A binder for this site on an OsmC family peroxiredoxin from Acidobacteriota faces mixed chemistry: small, nonpolar side chains on the target's helices lie among charged groups, mostly positive, next to a loop bearing exposed backbone. Covering such a surface means displacing water without leaving polar groups unpartnered.

Target sequence: MTTVILGKSSGAAATSAGRREQRHRTDRNFDVSTIFKAVIEHVTHTTSKATVRTHTFLVDRAVAKGGLDLGPAGGEYMPVSLGGCFTSHLLAAIRAREAKVTNVRVAVTGTLDGAPERFTAFTMDVSAECQDPELVRKLITIAGRACQVLNTLRHVVPIAITYEGSPVELTEAAAAR

Starting minibinder, 63 residues: MSQDDFLSQLADLSDDDLVEGLQLLFRLEAFGYTDADFNDPKSPAYQRMQAFLREVAEARRAA

Predicted complex (target, then binder):
């Protein structure tokens, strides 16, 4: 049985064991799930250090909230994670189609609202230079469908994607043929 | 085959097949396979990429 490995973190605000992820069953010869791990360690009263594989970065609170502003707040890494995962898939889709697309930029917002406070919406606005904007819109759709962070979030929070302000729908059913 | 070679072989596939190909590639990378594994015909990563391409090609001919 196989699944997989639990991550642990240490430090003053230690979190315990990681969690198994859901498995895809379309892959008979690859029967273990992949685990992403982060270790978060206390540095100051408001600053912590995150380690992911060989990479480190700081997490902090804004000065207005009593922090040292030495890094993004933990919640700000949500738009980073969504935008980064999406962008990696978009760049791969551009490469796969050999599309002439340059200057890709993805701007992400996450709206915090409610009690208890949670993310209630995300937006991703993509800009890019291409002679064929309909190709870019298709590549955005492909990337959104492939992106695991978006797939995790999309059924529990609205995520709106635009290409230079114009909506892109992720439903890829061939509506008209 | 390299990641670039794999992506190049997706160039003429349907959008659905491209989505699946990307998901496979990123899943293999996230599991921890390296460029060496992708280029080693004996590795599971190489074999999975080749099997995917074969299955897609066969499905297109049958359709």
């Amino acid at each position: 049985m196989t699944t997989v490995i639990l991550g642990k973190s240490s430090g003053a605000a230690a979190t315990s064991a990681g969690r198994r992820e859901q498995r895809h069953r379309t892959d008979r010869n690859f029967d273990v799930s992949t685990i992403f791990k982060a270790v978060i360690e206390h540095v100051t009263h408001t600053t912590s250090k995150a380690t992911v594989r060989t990479h480190t970065f700081l997490v902090d609170r804004a000065v207005a909230k009593g922090g040292l502003d030495l890094g993004p707040a933990g919640g700000e890494y949500m738009p980073v994670s969504l935008g980064g995962c999406f962008t990696s898939h978009l760049l791969a889709a551009i490469r796969a189609r050999e599309a002439k697309v340059t200057n890709v930029r993805v701007a992400v917002t996450g709206t915090l609202d409610g009690a208890p406070e949670r993310f209630t919406a995300f937006t991703m606005d993509v800009s890019a230079e291409c002679q064929d904007p309909e190709l870019v819109r298709k590549l955005i759709t492909i990337a959104g469908r492939a992106c695991q962070v978006l797939n995790t979030l999309r059924h529990v929070v609205p995520i709106a994607i635009t290409y230079e302000g114009s909506p892109v729908e992720l439903t890829e059913a061939a509506a008209a043929r | 085959m390299s990641q670039d070679d794999f992506l190049s072989q997706l160039a003429d596939l349907s959008d659905d097949d491209l989505v699946e190909g990307l998901q496979l590639l990123f899943r293999l990378e996230a599991f921890g396979y390296t460029d060496a594994d992708f280029n080693d015909p004996k590795s599971p990563a190489y074999q999975r990429m080749q099997a995917f391409l074969r299955e897609v090609a066969e499905a297109r001919r049958a359709a």

All structures and effects described here are computed, and none has experimental confirmation. Each candidate makes replacements in the template, meaning the best binder so far, and is compared with it.

The first candidate combines Asp4Arg and Ala11Lys. Binder Asp4, near the N-terminus, forms a salt bridge with target Arg95, while Ala11 in helix 1 makes a backbone hydrogen bond to target Arg97. Our calculations indicate that the pair favors complex formation, and it becomes the template. Arg4 has no lasting contact, but Lys11 keeps the hydrogen bond, lies against target Arg97 and Glu98, and forms a salt bridge with the latter. Lysine is the likelier contributor, although the two replacements are not separated.

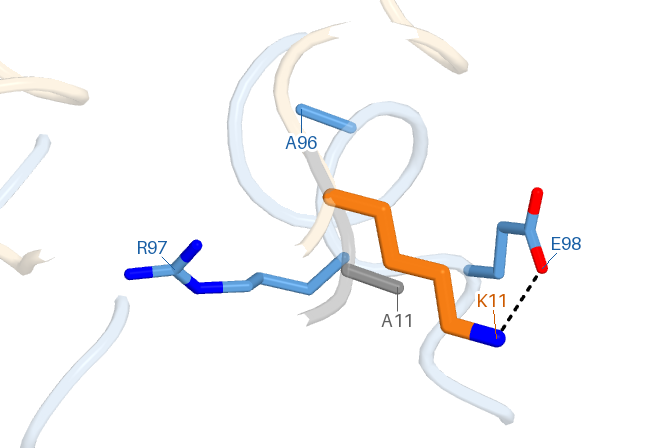
Ala11Lys, with the old side chain in gray, the new one in orange, and target Ala96, Arg97 and Glu98 in blue. The close-ups each come from a single predicted structure, whose polar contacts are dashed; some don't hold up in repeat predictions, and the text doesn't count them.

Asp16Asn and Leu24Tyr both alter helix 2, where Asp16 pairs with target Arg145 and Leu24 rests on target Phe30. Benchmarked against the template, this candidate ranks far lower for predicted binding. Asn16 retains only a hydrogen bond to Arg145, and Tyr24 merely grazes target Asp27. Losing either the charge pair or the nonpolar contact could be responsible.

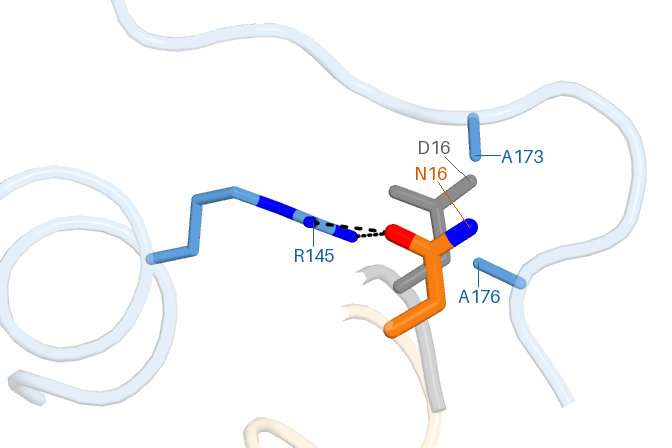
Asp16Asn beside target Arg145, Ala173 and Ala176.

Pro44Asn replaces a helix 4 residue that has no consistent contact with the target. Its predicted effect on binding is a large reduction. The model cannot place this binder with confidence. Contacts offer no explanation, though proline's rigid backbone may help shape the binder itself.

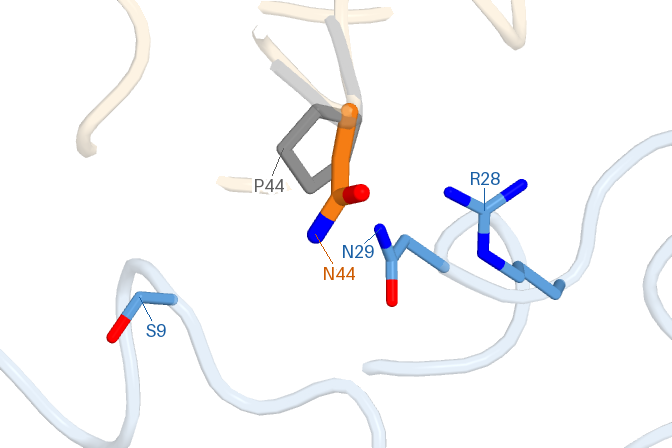
Pro44Asn laid onto the template's pose, with target Ser9, Arg28 and Asn29.

Leu10Tyr enlarges a helix 1 side chain that brushes target Ala96 and Arg97. For this candidate, modelled binding persists about unchanged, and the template stays. Tyr10 finds no stable partner. The binder shifts, gaining a salt bridge from its Asp5 to target Arg95 but losing the hydrogen bond from its Lys11 to target Arg97, among other exchanges that may cancel out.

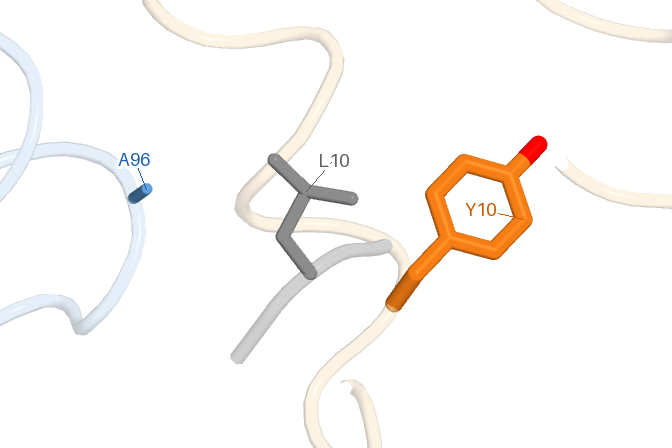
Leu10Tyr near target Ala96.

Leu7Gln and Leu18Asp come together. Leu7 in helix 1 lies against target Arg95 and Ala96, and Leu18 in helix 2 against target Arg97 and Ile142. In this candidate, the predicted association is much weaker than in the template. No reliable bound arrangement emerges. Burying a carboxylate beside Ile142 is a plausible cost, but the glutamine may also contribute.

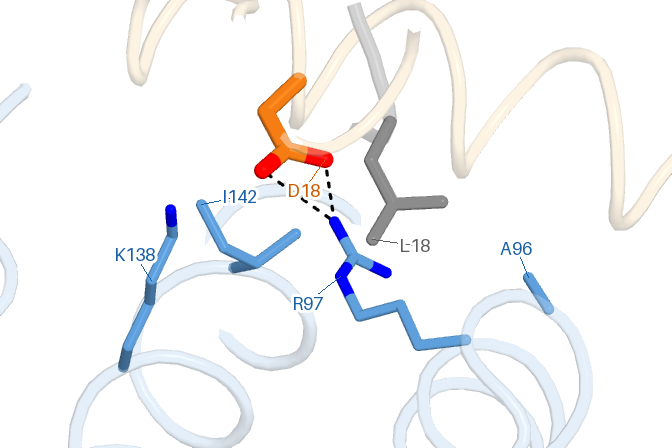
Leu18Asp among target Ala96, Arg97, Lys138 and Ile142.

Arg27Met and Glu29Val remove charges from helix 2. Arg27 touches target Phe30 and hydrogen bonds to the backbone of target Phe30 and Val32, whereas Glu29 has no regular partner on the target. Following these replacements, the target is expected to be bound far worse. The binder's placement becomes uncertain. Methionine cannot donate arginine's hydrogen bonds and valine suits helices poorly, so either could be the cause.

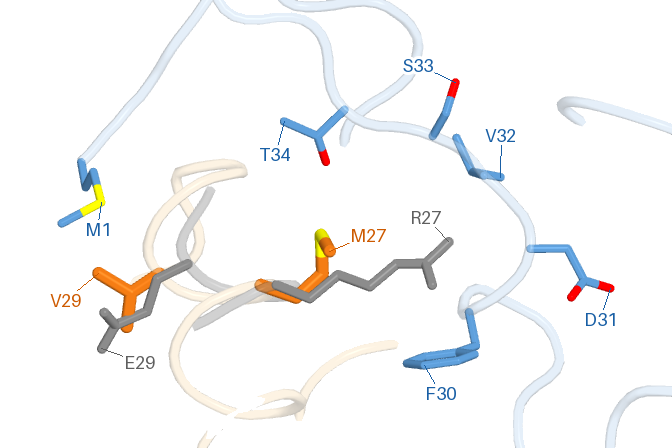
Arg27Met and Glu29Val superimposed on the template's pose, with target Phe30, Asp31 and Val32.

Leu22Phe puts an aromatic ring in the middle of helix 2, where leucine sits against target Ala92 and Ala93. Our calculations indicate that it strongly disfavors complex formation. There is no dependable model of the new contacts. Alanines let a partner helix come close, probably leaving too little room for the ring.

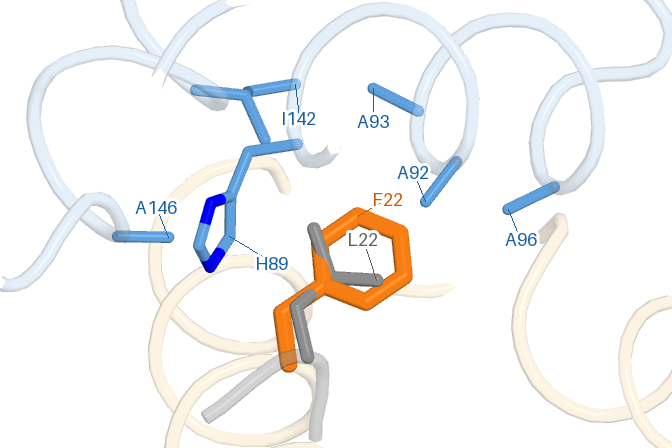
Leu22Phe with target His89, Ala92, Ala93 and Ile142.

Leu22Gly instead removes the side chain that meets those alanines. Against the template, it ranks far lower in computed binding. Gly22 makes no sustained contact, and the binder shifts, gaining some polar contacts while its Lys11 and Arg27 lose packing. Glycine likely leaves a cavity and may also loosen the helix.

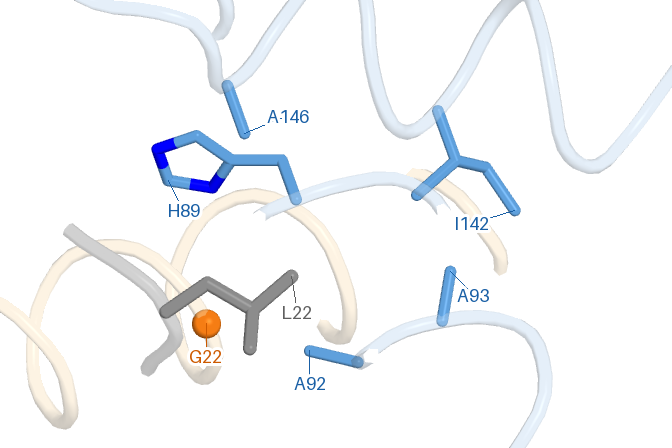
Leu22Gly opposite target His89, Ala92 and Ala93.

Phe31Gln changes the end of helix 2, where the ring leans on target Val32. What this does to predicted binding is improve it, and the candidate becomes the template. Gln31 hydrogen bonds to the backbone of Val32, suggesting that this stretch of target loop is better served by a polar partner than by a nonpolar cover.

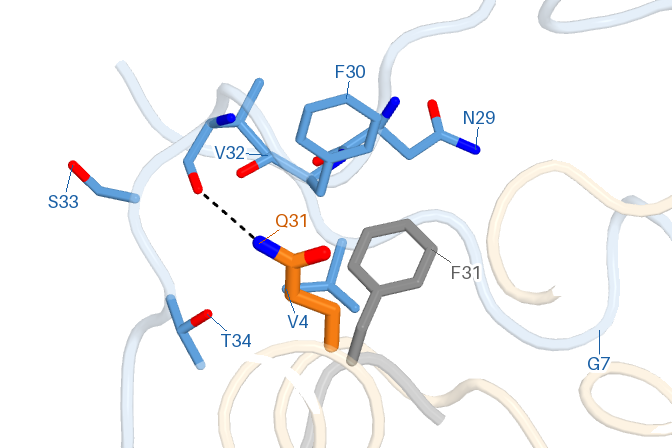
Phe31Gln beside target Phe30, Val32, Ser33 and Thr34.

Lys11Asp reverses the charge of the binder residue that pairs with target Glu98. For this candidate, binding is predicted to deteriorate. Asp11 keeps the backbone hydrogen bond to target Arg97 but brings a negative charge close to Glu98. Attraction presumably gives way to repulsion, which supports a role for the lysine's charge.

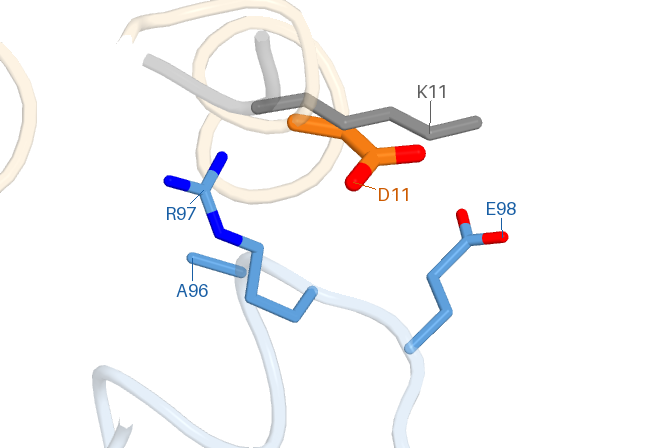
Lys11Asp with target Ala96, Arg97 and Glu98.

Asp12Glu lengthens an acidic residue in the loop after helix 1, in marginal contact with target Arg97. The modelled association is about as strong as in the template, which is retained. Glu12 likewise only skims Arg97, so the extra reach appears to add nothing.

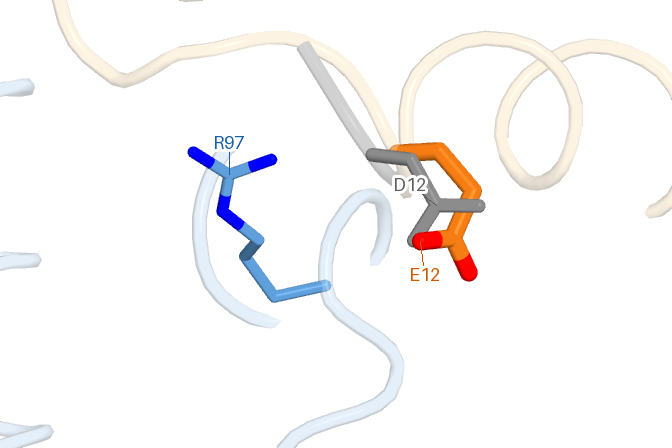
Asp12Glu near target Arg97, with the old binder laid onto the new pose.

Leu7Arg introduces a charge where leucine now covers target Ala92, Arg95 and Ala96. Following this replacement, the target is expected to be bound about equally well, and the template is unchanged. Arg7 lies along Arg95 despite their like charges and gives up the alanine contacts. These contacts do not explain the tolerance, though solvent may screen the charges.

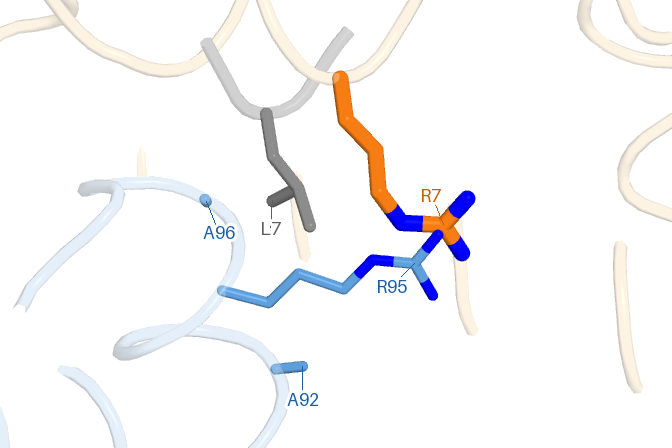
Leu7Arg beside target Ala92, Arg95 and Ala96.

Gln47Lys adds a charge in helix 4, at a position with no persistent target contact. Our calculations indicate that it is roughly neutral toward complex formation, and it is not carried forward. Lys47 also stays clear of the target, which probably accounts for the result.

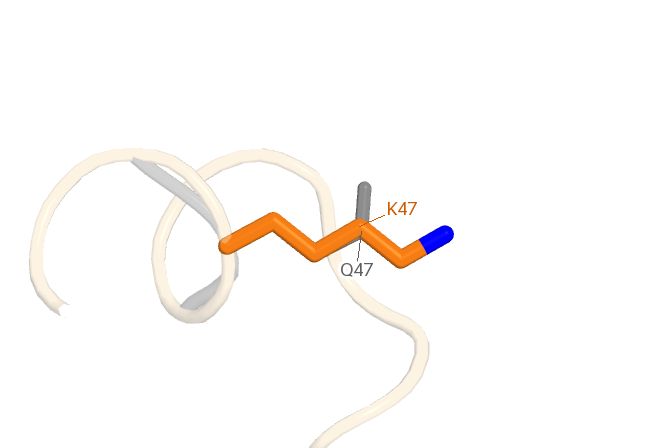
Gln47Lys, with the old binder laid onto the new pose and no target residue near enough to draw.

Asp15Ile alters the start of helix 2, where aspartate forms salt bridges with target Arg97 and Lys138 and touches target Ile142. Benchmarked against the template, it ranks lower for predicted binding. Ile15 nestles against Lys138 and Ile142, but nonpolar contact apparently does not repay the lost charge pairs.

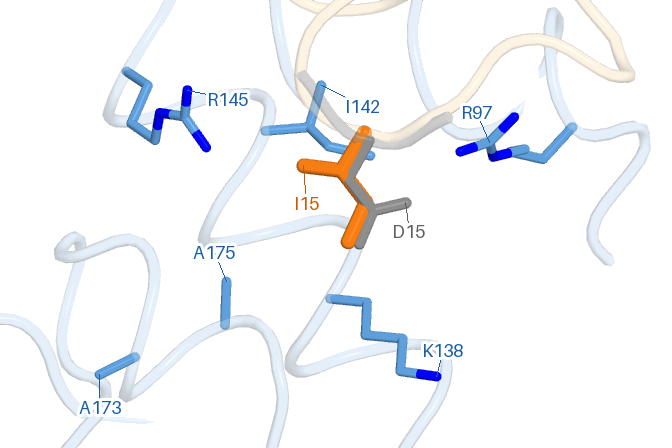
Asp15Ile among target Arg97, Lys138, Ile142 and Arg145.

Leu22Tyr places a phenol where leucine meets target Ala92 and Ala93. Its computed effect is to reduce binding sharply. The model settles on no trustworthy complex. Together with the phenylalanine and glycine results, this suggests a space closely matched to leucine's size and shape.

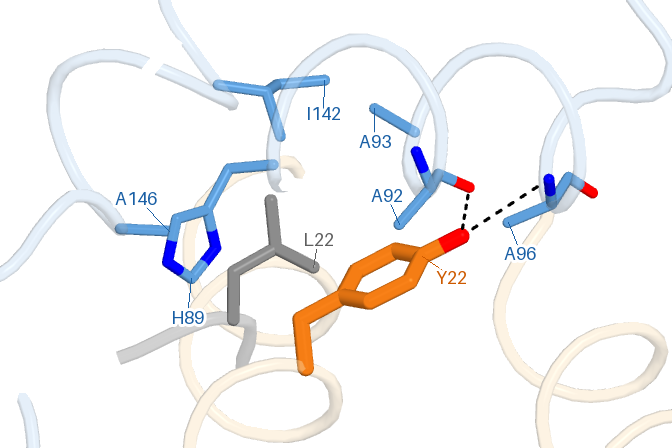
Leu22Tyr with target His89, Ala92, Ala93 and Ile142.

Lys11Ile is paired with Gly32Ser. Lys11 engages target Arg97 and Glu98, while Gly32, in the loop after helix 2, only just reaches target Val4. For this candidate, predicted binding deteriorates greatly. Its contacts cannot be assigned with confidence. Isoleucine cannot form the salt bridge, and serine may strain a turn suited to glycine, but their shares are unknown.

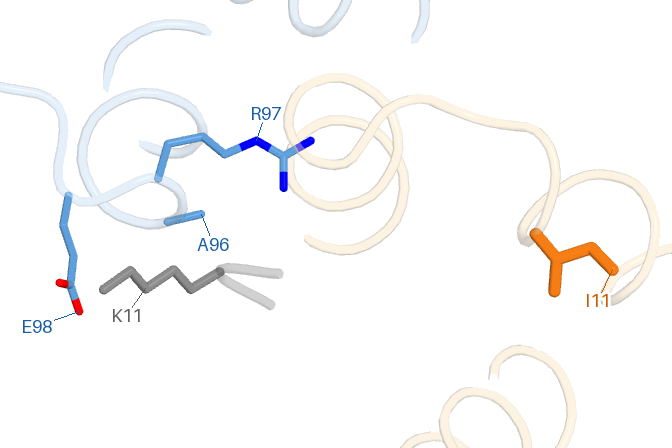
Lys11Ile overlaid on the template's pose, with target Ala96, Arg97 and Glu98.

Leu7Tyr brings a ring to the helix 1 position over target Ala92, Arg95 and Ala96. In this candidate, the predicted association is stronger than in the template, and the replacement is kept. Tyr7 touches the same residues, and a shift brings binder Pro44 against target Phe30. The broad ring may cover the alanines and the arginine side chain more fully, though the shift could also contribute.

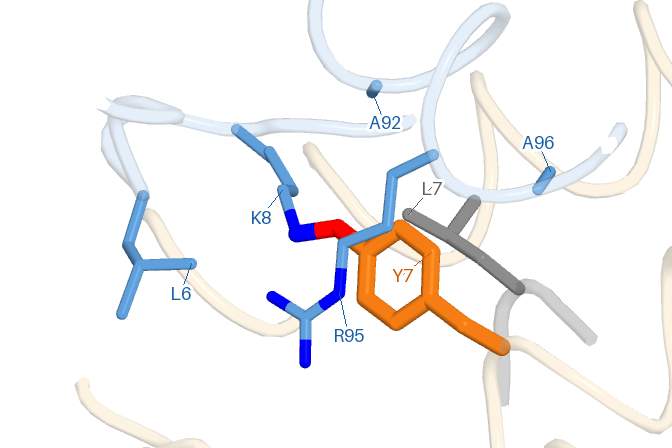
Leu7Tyr against target Ala92, Arg95 and Ala96.

The best design overall carries Asp4Arg, Leu7Tyr, Ala11Lys and Phe31Gln. Its interface is confidently modelled, and its predicted binding is far better than that of the starting design.

Final sequence: MSQRDFYSQLKDLSDDDLVEGLQLLFRLEAQGYTDADFNDPKSPAYQRMQAFLREVAEARRAA

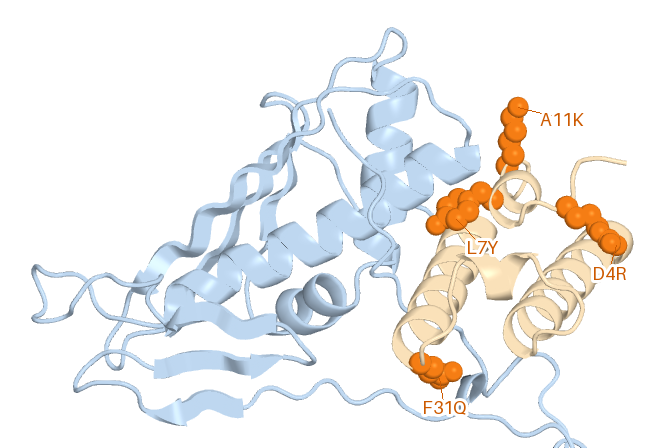
The final complex, with the target in pale blue, the binder in pale orange and side chains that differ from the start as orange spheres.

The predictions favor a binder whose helix 2 lays a nonpolar face, made of Leu18, Val19, Leu22 and Phe26, across target Ala92, Ala93, Ile142 and Ala146. Binder position 22 prefers leucine to either a ring or glycine, whereas position 7 tolerates arginine and does best with tyrosine. Around this core they favor complementary charges: binder Lys11 with target Glu98, and binder Asp15 with target Arg97 and Lys138. At the target loop they favor a hydrogen bond to the backbone, as binder Gln31 supplies.

Binder Asp16, Leu18 and Arg27 also look worth keeping, although that evidence comes from paired replacements. The changes to avoid, on these predictions, are resizing position 22, placing an acid at 11, trading the acid at 15 for a nonpolar group, and assuming that a residue such as Pro44 is free to change because it shows little contact with the target.